The nanobody covered a largely hydrophobic patch on a GCN5-related N-acetyltransferase from Deinococcus sp. 14RED07, where a helix lay beside a strand and an N-terminal loop, with charged side chains around the rim. All structures and binding outcomes described here were predicted by computation rather than measured.

Target sequence: MTRFMEIDRENRSVEIGGTWLSRPLWGTGINPEAKFLMLRYAFETEAVIRVQIKSDARNLRSQRAIEALGAVREGVLRHQVILPDGFRRDSVYYSILAEEWPEVKRRLVTRISQGNHRPTPAPGP

Starting nanobody: DVQLVESGGGLVQPGGSLRLSCAASESIFKNFALAWYRQGPGEQRELVAVIFKDGETMYADSVKGRFTISRDNAKNMVYLLMSNLRPEDTAVYYCNRFFGDPWGQGTQVTVSS

Folding the sequences together gives this model.
């Protein structure tokens, strides 16, 4: 769900969840990940002090990806969301703070450069 | 004062195309990323597409490959070109700065089945 798009102006925070998107690559260019674009905009243009990120507690892949950014796990909100099929979803919450963003940014830039690098030879061990 | 004005909505057949337009103030256009959101009947408003100042774009999975967001810096305009429209694309479409408020009236898109 991508509905959380409004900044909490009183607390200078925003929640990011749902599907992250990136534009397709063209030619040899690098297309930044949606997470990078959203986080950079939140911290550097909208000057938020906190970004919170939620994930389905059942989605371990998503949780690992969020943790790899350097986001801090804050806990689980039990039955936080009722999904359209009636399932009562537990949500795991993470946060990134403004003072942490420079290091998170560095990690993202490194990962994007490595992941988007077009290998000339076939990958080898 | 309203700083963003949406237009271009209408009734379209499934499989059809439509281009939405958004006129933005110079200050919003120059300083912020711009986005299209939509709200279907009985649904919460959702992000559809974003275009950043540097031209980078993002799309919701549901519209990826069918919708294209673009900007015209000379005219301070943002566009959403919608192709291969489906009944589930029926919604009021809103333009705003990314993470912004308040919201305008939007422009209605109806895809009749």
């Amino acid at each position: 769900m991508t509905r959380f798009m409004e900044i909490d102006r009183e607390n200078r925070s925003v929640e990011i969840g749902g599907t992250w998107l990136s534009r397709p690559l063209w030619g040899t260019g690098i297309n930044p990940e949606a997470k990078f674009l959203m986080l950079r905009y939140a911290f550097e243009t909208e000057a938020v002090i906190r970004v919170q990120i939620k994930s389905d507690a059942r989605n371990l892949r998503s949780q690992r990806a969020i943790e790899a950014l350097g986001a801090v796990r804050e806990g689980v909100l039990r039955h936080q969301v009722i999904l359209p099929d009636g399932f009562r979803r537990d949500s795991v919450y993470y946060s990134i703070l403004a003072e942490e963003w420079p290091e998170v940014k560095r990690r993202l830039v490194t990962r994007i450069s490595q992941g988007n690098h077009r290998p000339t030879p076939a990958p080898g061990p | 004062d309203v700083q963003l004005v949406e237009s271009g909505g209408g009734l379209v057949q499934p499989g059809g195309s439509l281009r939405l337009s958004c006129a933005a103030s110079e200050s919003i256009f120059k300083n912020f990323a711009l986005a299209w959101y939509r709200q279907g009947p009985g649904e919460q408003r959702e992000l559809v597409a974003v275009i950043f100042k540097d031209g980078e774009t993002m799309y919701a999975d549901s519209v990826k490959g069918r919708f294209t967001i673009s900007r015209d810096n000379a005219k301070n305009m943002v566009y959403l070109l919608m192709s291969n429209l489906r009944p589930e694309d029926t919604a009021v479409y809103y333009c705003n700065r990314f993470f912004g408020d308040p919201w305008g009236q939007g422009t209605q898109v109806t895809v009749s089945s």

Residues were numbered sequentially along each chain, without an antibody numbering scheme. In the starting model, the binder's CDR1 met the target helix around Y41 and T45, while CDR2 lay further along it, near L37. CDR3 reached between the helix and the N-terminal loop, which framework residues also touched. Each variant was made from the best design so far, called the reference, and compared with it.

## Variant 1: positions 98 and 101

F98I+D101Y greatly reduced predicted binding. In CDR3, F98 had rested against target M38 and Y41, with a backbone hydrogen bond to Y41, and D101 had formed a salt bridge with target R9. The variant could not be placed reliably on the target. Isoleucine branches close to the backbone and may have distorted the loop, but the effects of the two replacements could not be separated.

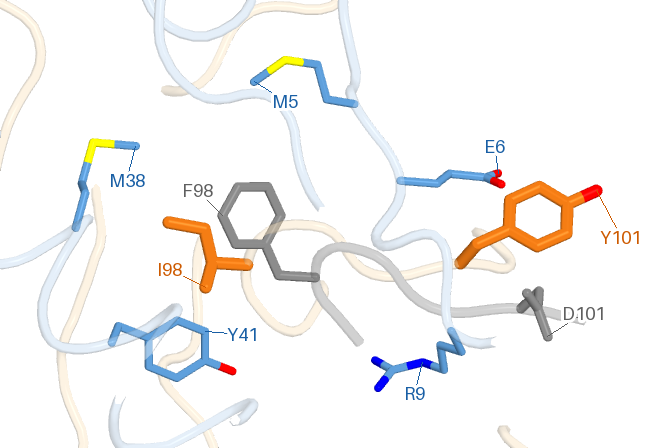
F98I+D101Y near target M5, E6, R9, M38 and Y41, with old side chains in gray, new ones in orange and target residues in blue. Each close-up shows one of several predicted models, with close polar atoms joined by dashes; a bond that most other predictions lack is treated as absent in the text.

## Variant 2: positions 56 and 57

E56Q+T57W improved predicted binding. In CDR2, Q56 kept the glutamate's packing against target L37 and added a hydrogen bond to target R40. T57 had lacked a steady partner, whereas the larger W57 reached P125 at the target's C terminus. Aromatic rings often pack well against proline, although either new contact could have contributed. Both replacements were carried forward in the new reference.

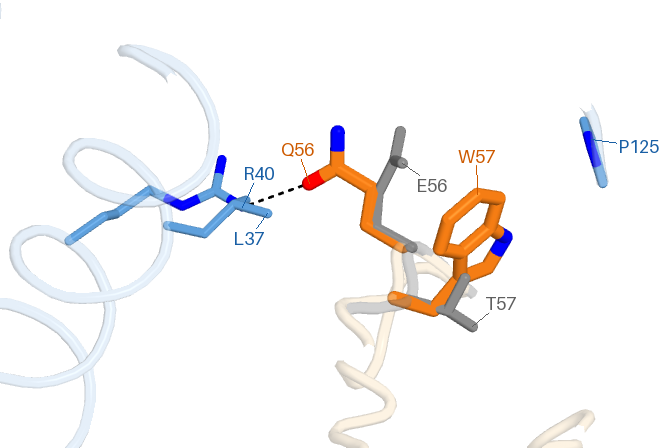
E56Q+T57W near target L37, R40 and P125, with the old binder laid onto the new pose.

## Variant 3: positions 32 and 56

With F32N+Q56V, predicted binding was sharply reduced, and no dependable complex emerged. F32 in CDR1 had covered target T45 and E46, a surface that a small, polar asparagine would probably cover less well. Valine at binder position 56 also lacked the amide that had bonded to target R40, so either loss might have mattered.

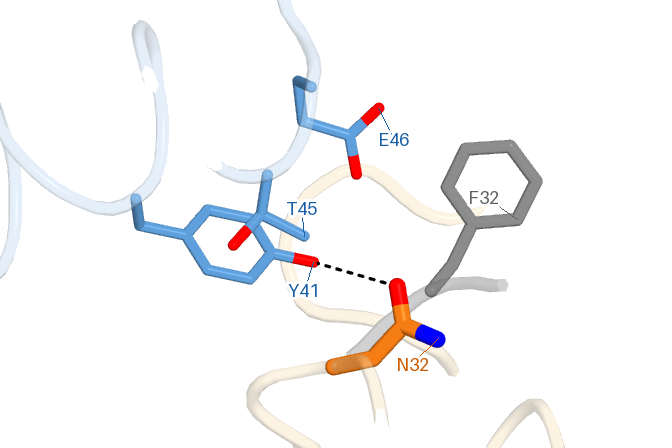
F32N beside target Y41, T45 and E46.

## Variant 4: positions 52 and 56

F52E+Q56M reduced predicted binding. Both new CDR2 side chains still touched target L37, but E52 lost the phenylalanine's contact with target Y41, and M56 lost the hydrogen bond to target R40. Binder M58 gained packing against target W20. Placing a carboxylate against a hydrophobic helix face was a plausible cost, since charged groups give up their surrounding water reluctantly.

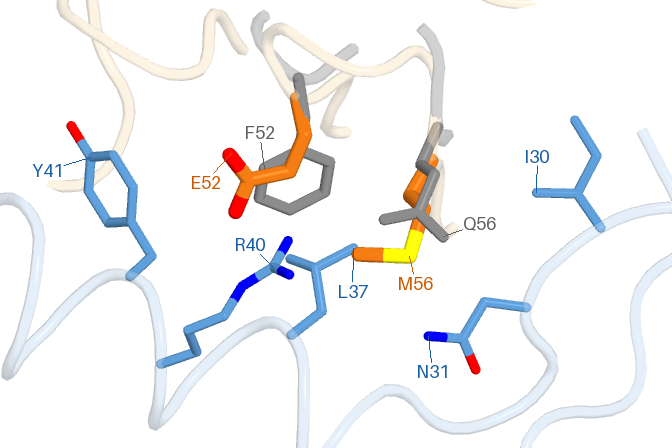
F52E+Q56M among target I30, N31, L37, R40 and Y41.

## Variant 5: positions 33 and 101

A33P+D101G brought a large reduction in predicted binding. Binder A33 had sat against target Y41, and binder D101 had paired with target R9. Proline restricts the backbone and might have reshaped CDR1, while glycine removed a charge from CDR3. The variant's placement was too uncertain to check either idea.

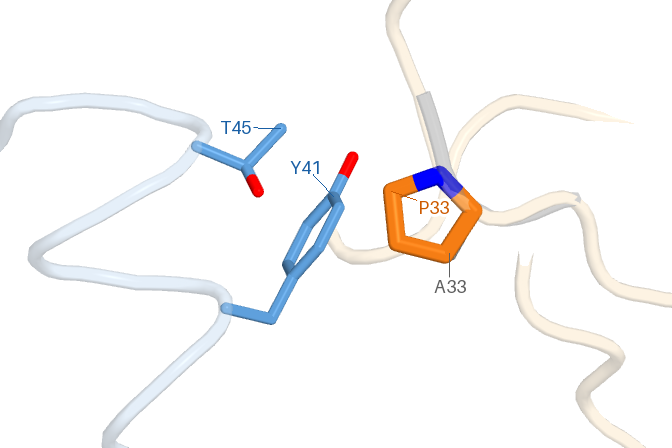
A33P near target Y41 and T45, with the variant laid onto the reference pose.

## Variant 6: positions 57 and 97

For W57I+R97Q, predicted binding was greatly reduced, leaving no trustworthy pose. Binder W57 had packed against target P125. R97 in CDR3 had formed a salt bridge with target E46, despite lying near the like-charged target R9. Neutral glutamine would remove both the attraction and the repulsion, and the attraction may have been worth more, though the tryptophan was lost at the same time.

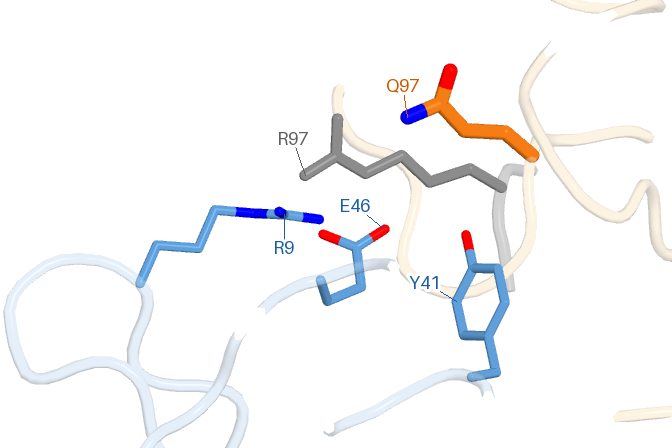
R97Q beside target R9, Y41 and E46.

## Variant 7: positions 33 and 97

A33G+R97H reduced predicted binding by a wide margin, and the new contacts could not be established. Glycine removed the methyl group at the binder's contact with target Y41. Histidine, shorter than arginine and mostly uncharged at neutral pH, was unlikely to preserve the salt bridge to target E46.

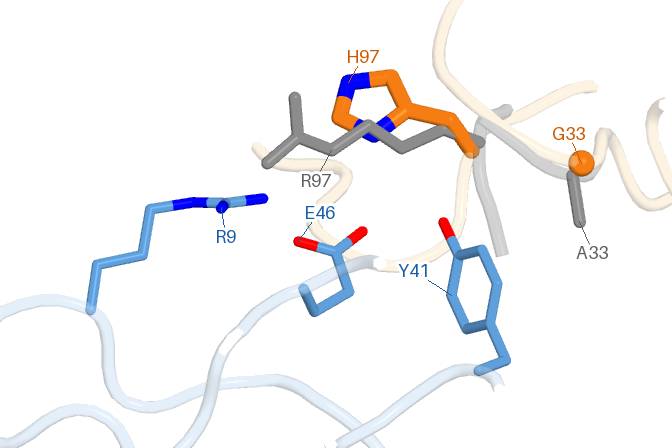
A33G+R97H near target R9, Y41 and E46, superimposed on the reference pose.

## Variant 8: positions 31 and 99

After N31L+F99V, predicted binding was much reduced, with no reliable docking arrangement. N31 in CDR1 had only grazed target T45. By contrast, F99 in CDR3 had nestled among target M5, I7, V14, Y41 and A42, spanning loop, strand and helix. The likelier explanation was that valine was too small to fill this pocket, although that replacement was not tested alone.

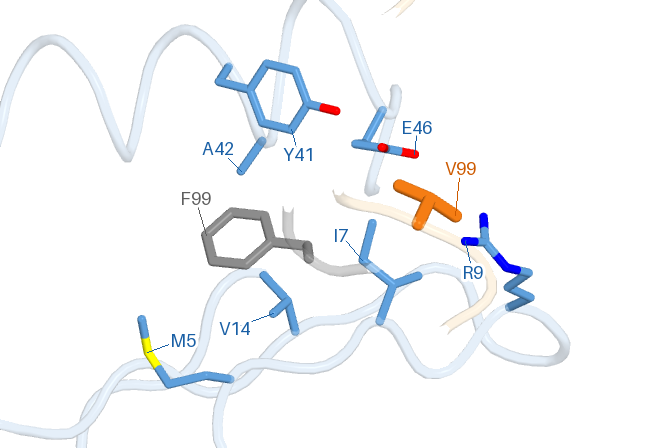
F99V among target M5, I7, V14, Y41 and A42, superimposed on the reference pose.

## Variant 9: positions 97 and 99

R97S+F99L strongly reduced predicted binding. Serine could not reproduce the arginine's charge pairing with target E46. Leucine remained hydrophobic, but lacked the flat ring that had fitted between target I7, V14 and Y41. With both features altered and no credible complex to inspect, the result did not show whether leucine alone would have been tolerated.

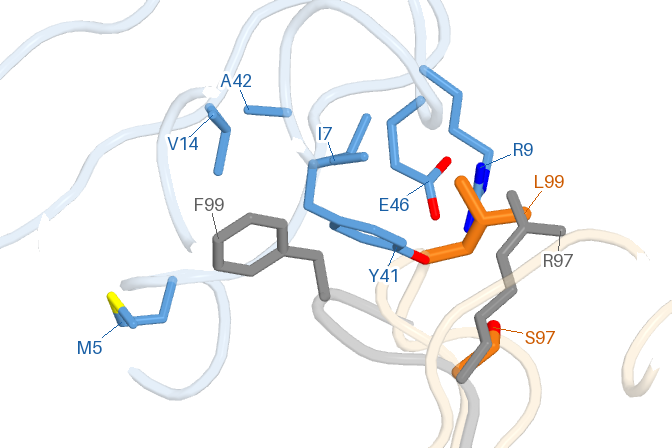
R97S+F99L near target I7, R9, V14, Y41 and E46, laid onto the reference pose.

## Variant 10: positions 52 and 97

The pair F52W+R97Y left predicted binding greatly reduced and the binder's position unresolved. Binder F52 had lain against target L37 and Y41, where a bulkier indole might have been hard to accommodate. Tyrosine at binder position 97 offered size and a hydroxyl group, but no positive charge for target E46.

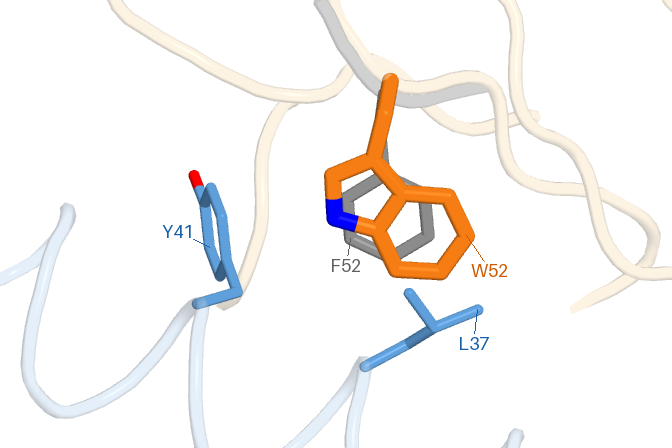
F52W beside target L37 and Y41, superimposed on the reference pose.

## Variant 11: positions 54 and 99

With D54T+F99H, predicted binding was severely reduced. Threonine removed the CDR2 charge that had paired with target R40. Histidine kept a ring at binder position 99, but a smaller and more polar one, probably less suited to target M5, I7 and V14. No dependable pose was available to distinguish these costs, and variant 2 remained the reference.

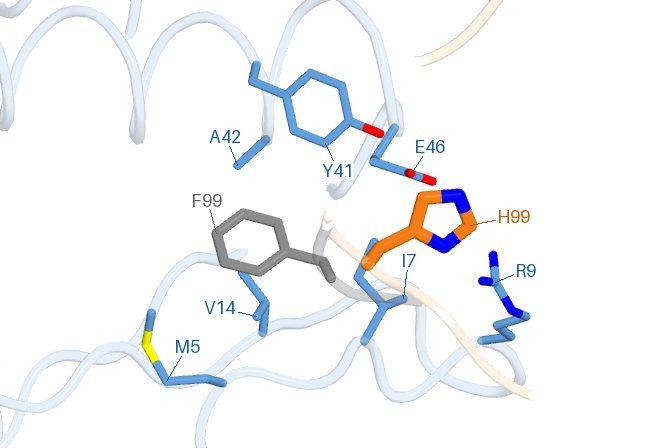
F99H among target M5, I7, V14, Y41 and A42, laid onto the reference pose.

## Variant 12: positions 57 and 101

With W57Y+D101Y, predicted binding was improved. Binder Y57 lost the tryptophan's contact with target P125 and found no steady substitute, while binder Y101 traded the salt bridge to target R9 for packing against target E6.

These local changes did not readily explain the gain. However, the binder also shifted, bringing its framework A60 against target W20 and letting its F99 form a backbone-to-backbone hydrogen bond with target I7. The benefit may have come from this new seating. The variant became the reference.

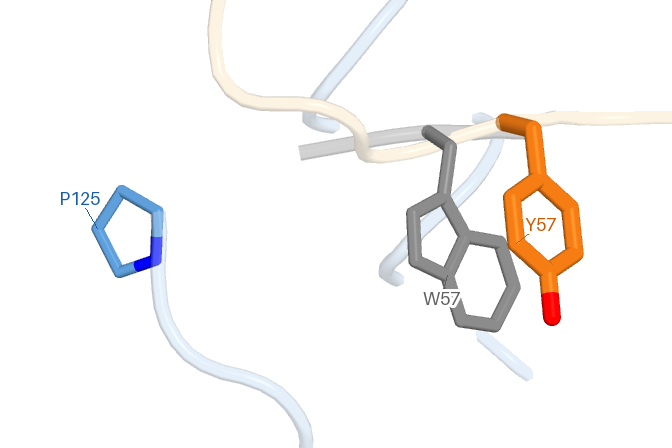
W57Y shown with target P125.

## Variant 13: positions 98 and 101

F98L+Y101D improved predicted binding further. Binder L98 gave up the phenylalanine's contacts with target M5 and M38, but retained both the packing and the backbone hydrogen bond with target Y41. The restored D101 formed salt bridges with target R3 and R9, and also engaged R9 through packing and a backbone hydrogen bond.

Nearby, binder F99 gained contact with target E6 and M38, while binder W103 lost its hydrogen bond to E6. A smaller residue at 98 may have let CDR3 settle more closely, though neither replacement could be credited alone. Both passed into the new reference.

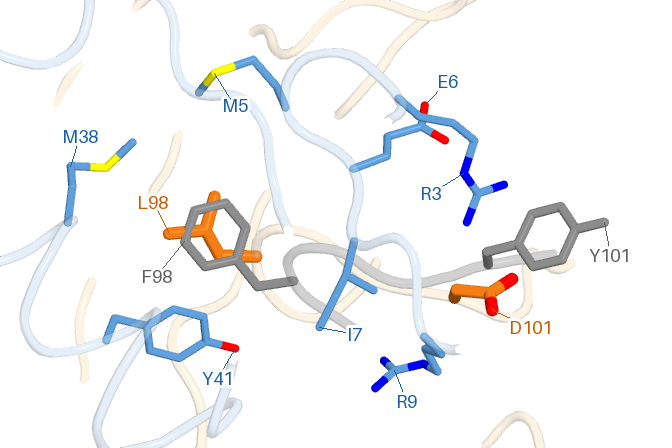
F98L+Y101D near target R3, M5, E6, R9, M38 and Y41.

## Variant 14: positions 52 and 98

F52P+L98M greatly reduced predicted binding, and the binder adopted a different pose. Its residue 52 now touched target Y41 instead of L37. Binder M98 packed against target M38 and Y41 but lacked the backbone hydrogen bond that L98 had made. Proline may have deformed CDR2, or the CDR3 change may have loosened the hold on the helix.

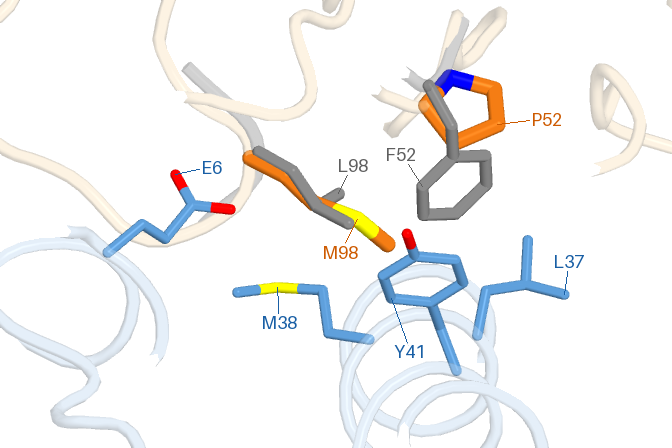
F52P+L98M near target E6, L37, M38 and Y41, with the old binder laid onto the new pose.

## Variant 15: positions 52 and 97

For F52L+R97Q, the reduction in predicted binding was large, and no reliable complex was obtained. Binder F52 had contacted target L37, and binder R97 had paired with target E46. R97Q had now fared badly alongside two different replacements, which suggested a need for the salt bridge without excluding a cost from the leucine.

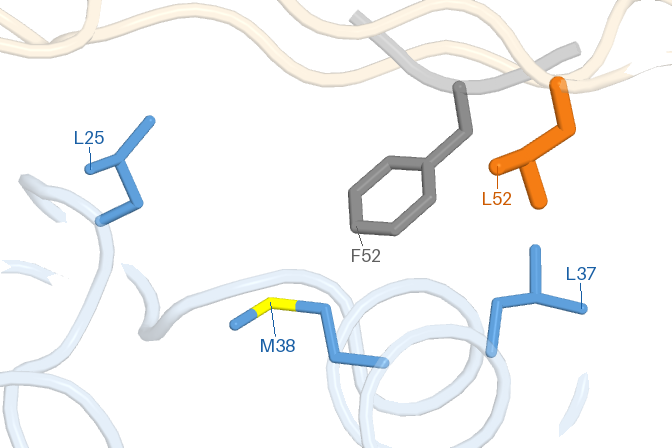
F52L beside target L25, L37 and M38.

## Variant 16: positions 33 and 56

A33V+Q56M left predicted binding essentially unchanged. Binder V33 touched target Y41 as alanine had, while residue 56 moved from target N31 and L37 to the loop at L25, W26 and G27. Elsewhere, binder F52 gained target L25, binder M58 exchanged target A34 for R23, and binder F99 lost packing against target E6 and I7. Gains and losses apparently balanced, and the reference was kept.

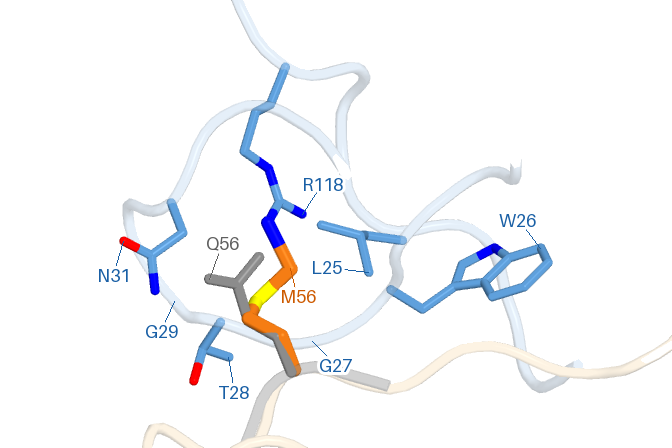
Q56M near target L25, W26, G27 and N31.

## Variant 17: positions 57 and 101

After Y57T+D101G, predicted binding was about the same. In the reference, binder Y57 lay against target W26 and G27, with a main-chain hydrogen bond to W26, whereas T57 only brushed target L25 and W26. Binder G101 lost the salt bridges to target R3 and R9, and binder F99 lost contact with target E6. The contacts did not explain why these losses cost so little. Neither replacement was retained.

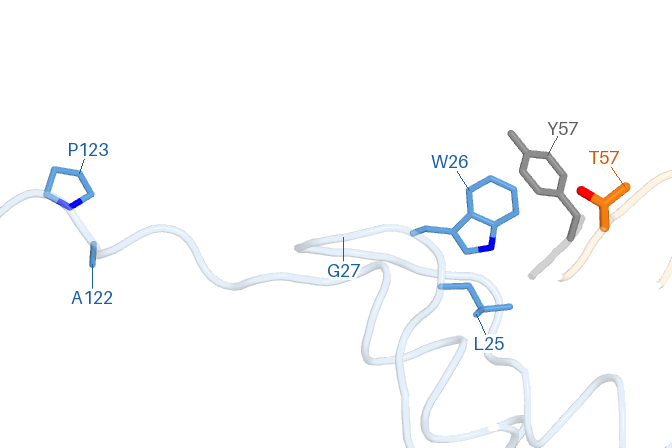
Y57T near target L25, W26, G27, A122 and P123.

## Variant 18: positions 56 and 99

Q56L+F99V sharply reduced predicted binding. Binder L56 kept contact with target L37 but lost N31. Binder V99 touched target F4, I7, Y41 and E46, no longer reaching pocket residues such as V14, I16, M38 and A42, and its backbone hydrogen bond moved from target I7 to R9.

The pose shifted. CDR2 gained helix contacts, including a salt bridge from D54 to target R40, but binder F32 lost target Y41, and framework Y37 and R45 lost their bonds to target M5 and E6, respectively. As in variant 8, an underfilled pocket was a plausible cause.

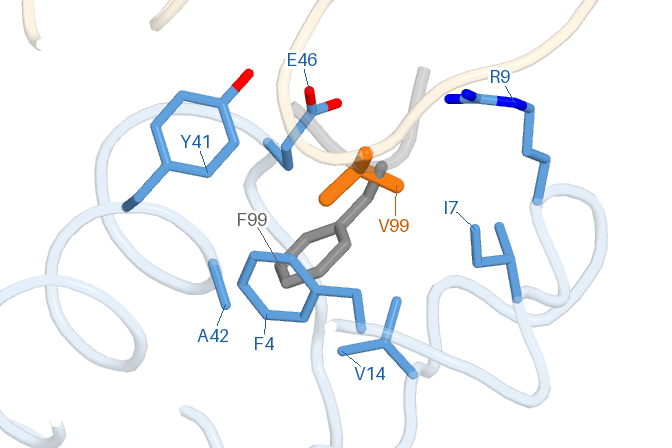
F99V among target F4, I7, R9, V14, Y41, A42 and E46.

## The resulting design

Variant 13 was the best design overall. It differed from the start by E56Q+T57Y+F98L, with greatly improved predicted binding and a confidently modelled interface.

Final nanobody: DVQLVESGGGLVQPGGSLRLSCAASESIFKNFALAWYRQGPGEQRELVAVIFKDGQYMYADSVKGRFTISRDNAKNMVYLLMSNLRPEDTAVYYCNRLFGDPWGQGTQVTVSS

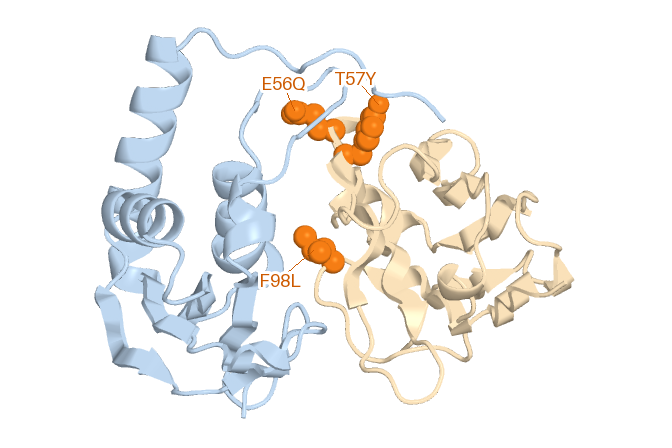
The final complex, with the target in pale blue, the binder in pale orange and side chains that differ from the start as orange spheres.

The predictions favored a binder with phenylalanine at 99, filling the hydrophobic pocket between the target's N-terminal loop, strand and helix, and arginine at 97, paired with target E46. They also favored phenylalanines at binder positions 32 and 52 along the helix. Every variant that altered one of these residues had reduced predicted binding, although each carried a second replacement.

Around this core, the preferred binder placed L98 and a small nonpolar residue at 33, alanine or valine, against target Y41. Its M58 covered target W20, L25, A34 and M38, while framework R45 and D61 paired with target E6 and R23, respectively. Binder positions 56, 57 and 101 were more permissive: glutamine, tyrosine and aspartate served in the best design, but variants with methionine at 56, or threonine at 57 plus glycine at 101, fared similarly. The predictions argued against smaller or more polar side chains at 99, loss of the positive charge at 97 and replacement of F32 or F52, and, more tentatively, against proline or glycine at 33 and isoleucine or methionine at 98.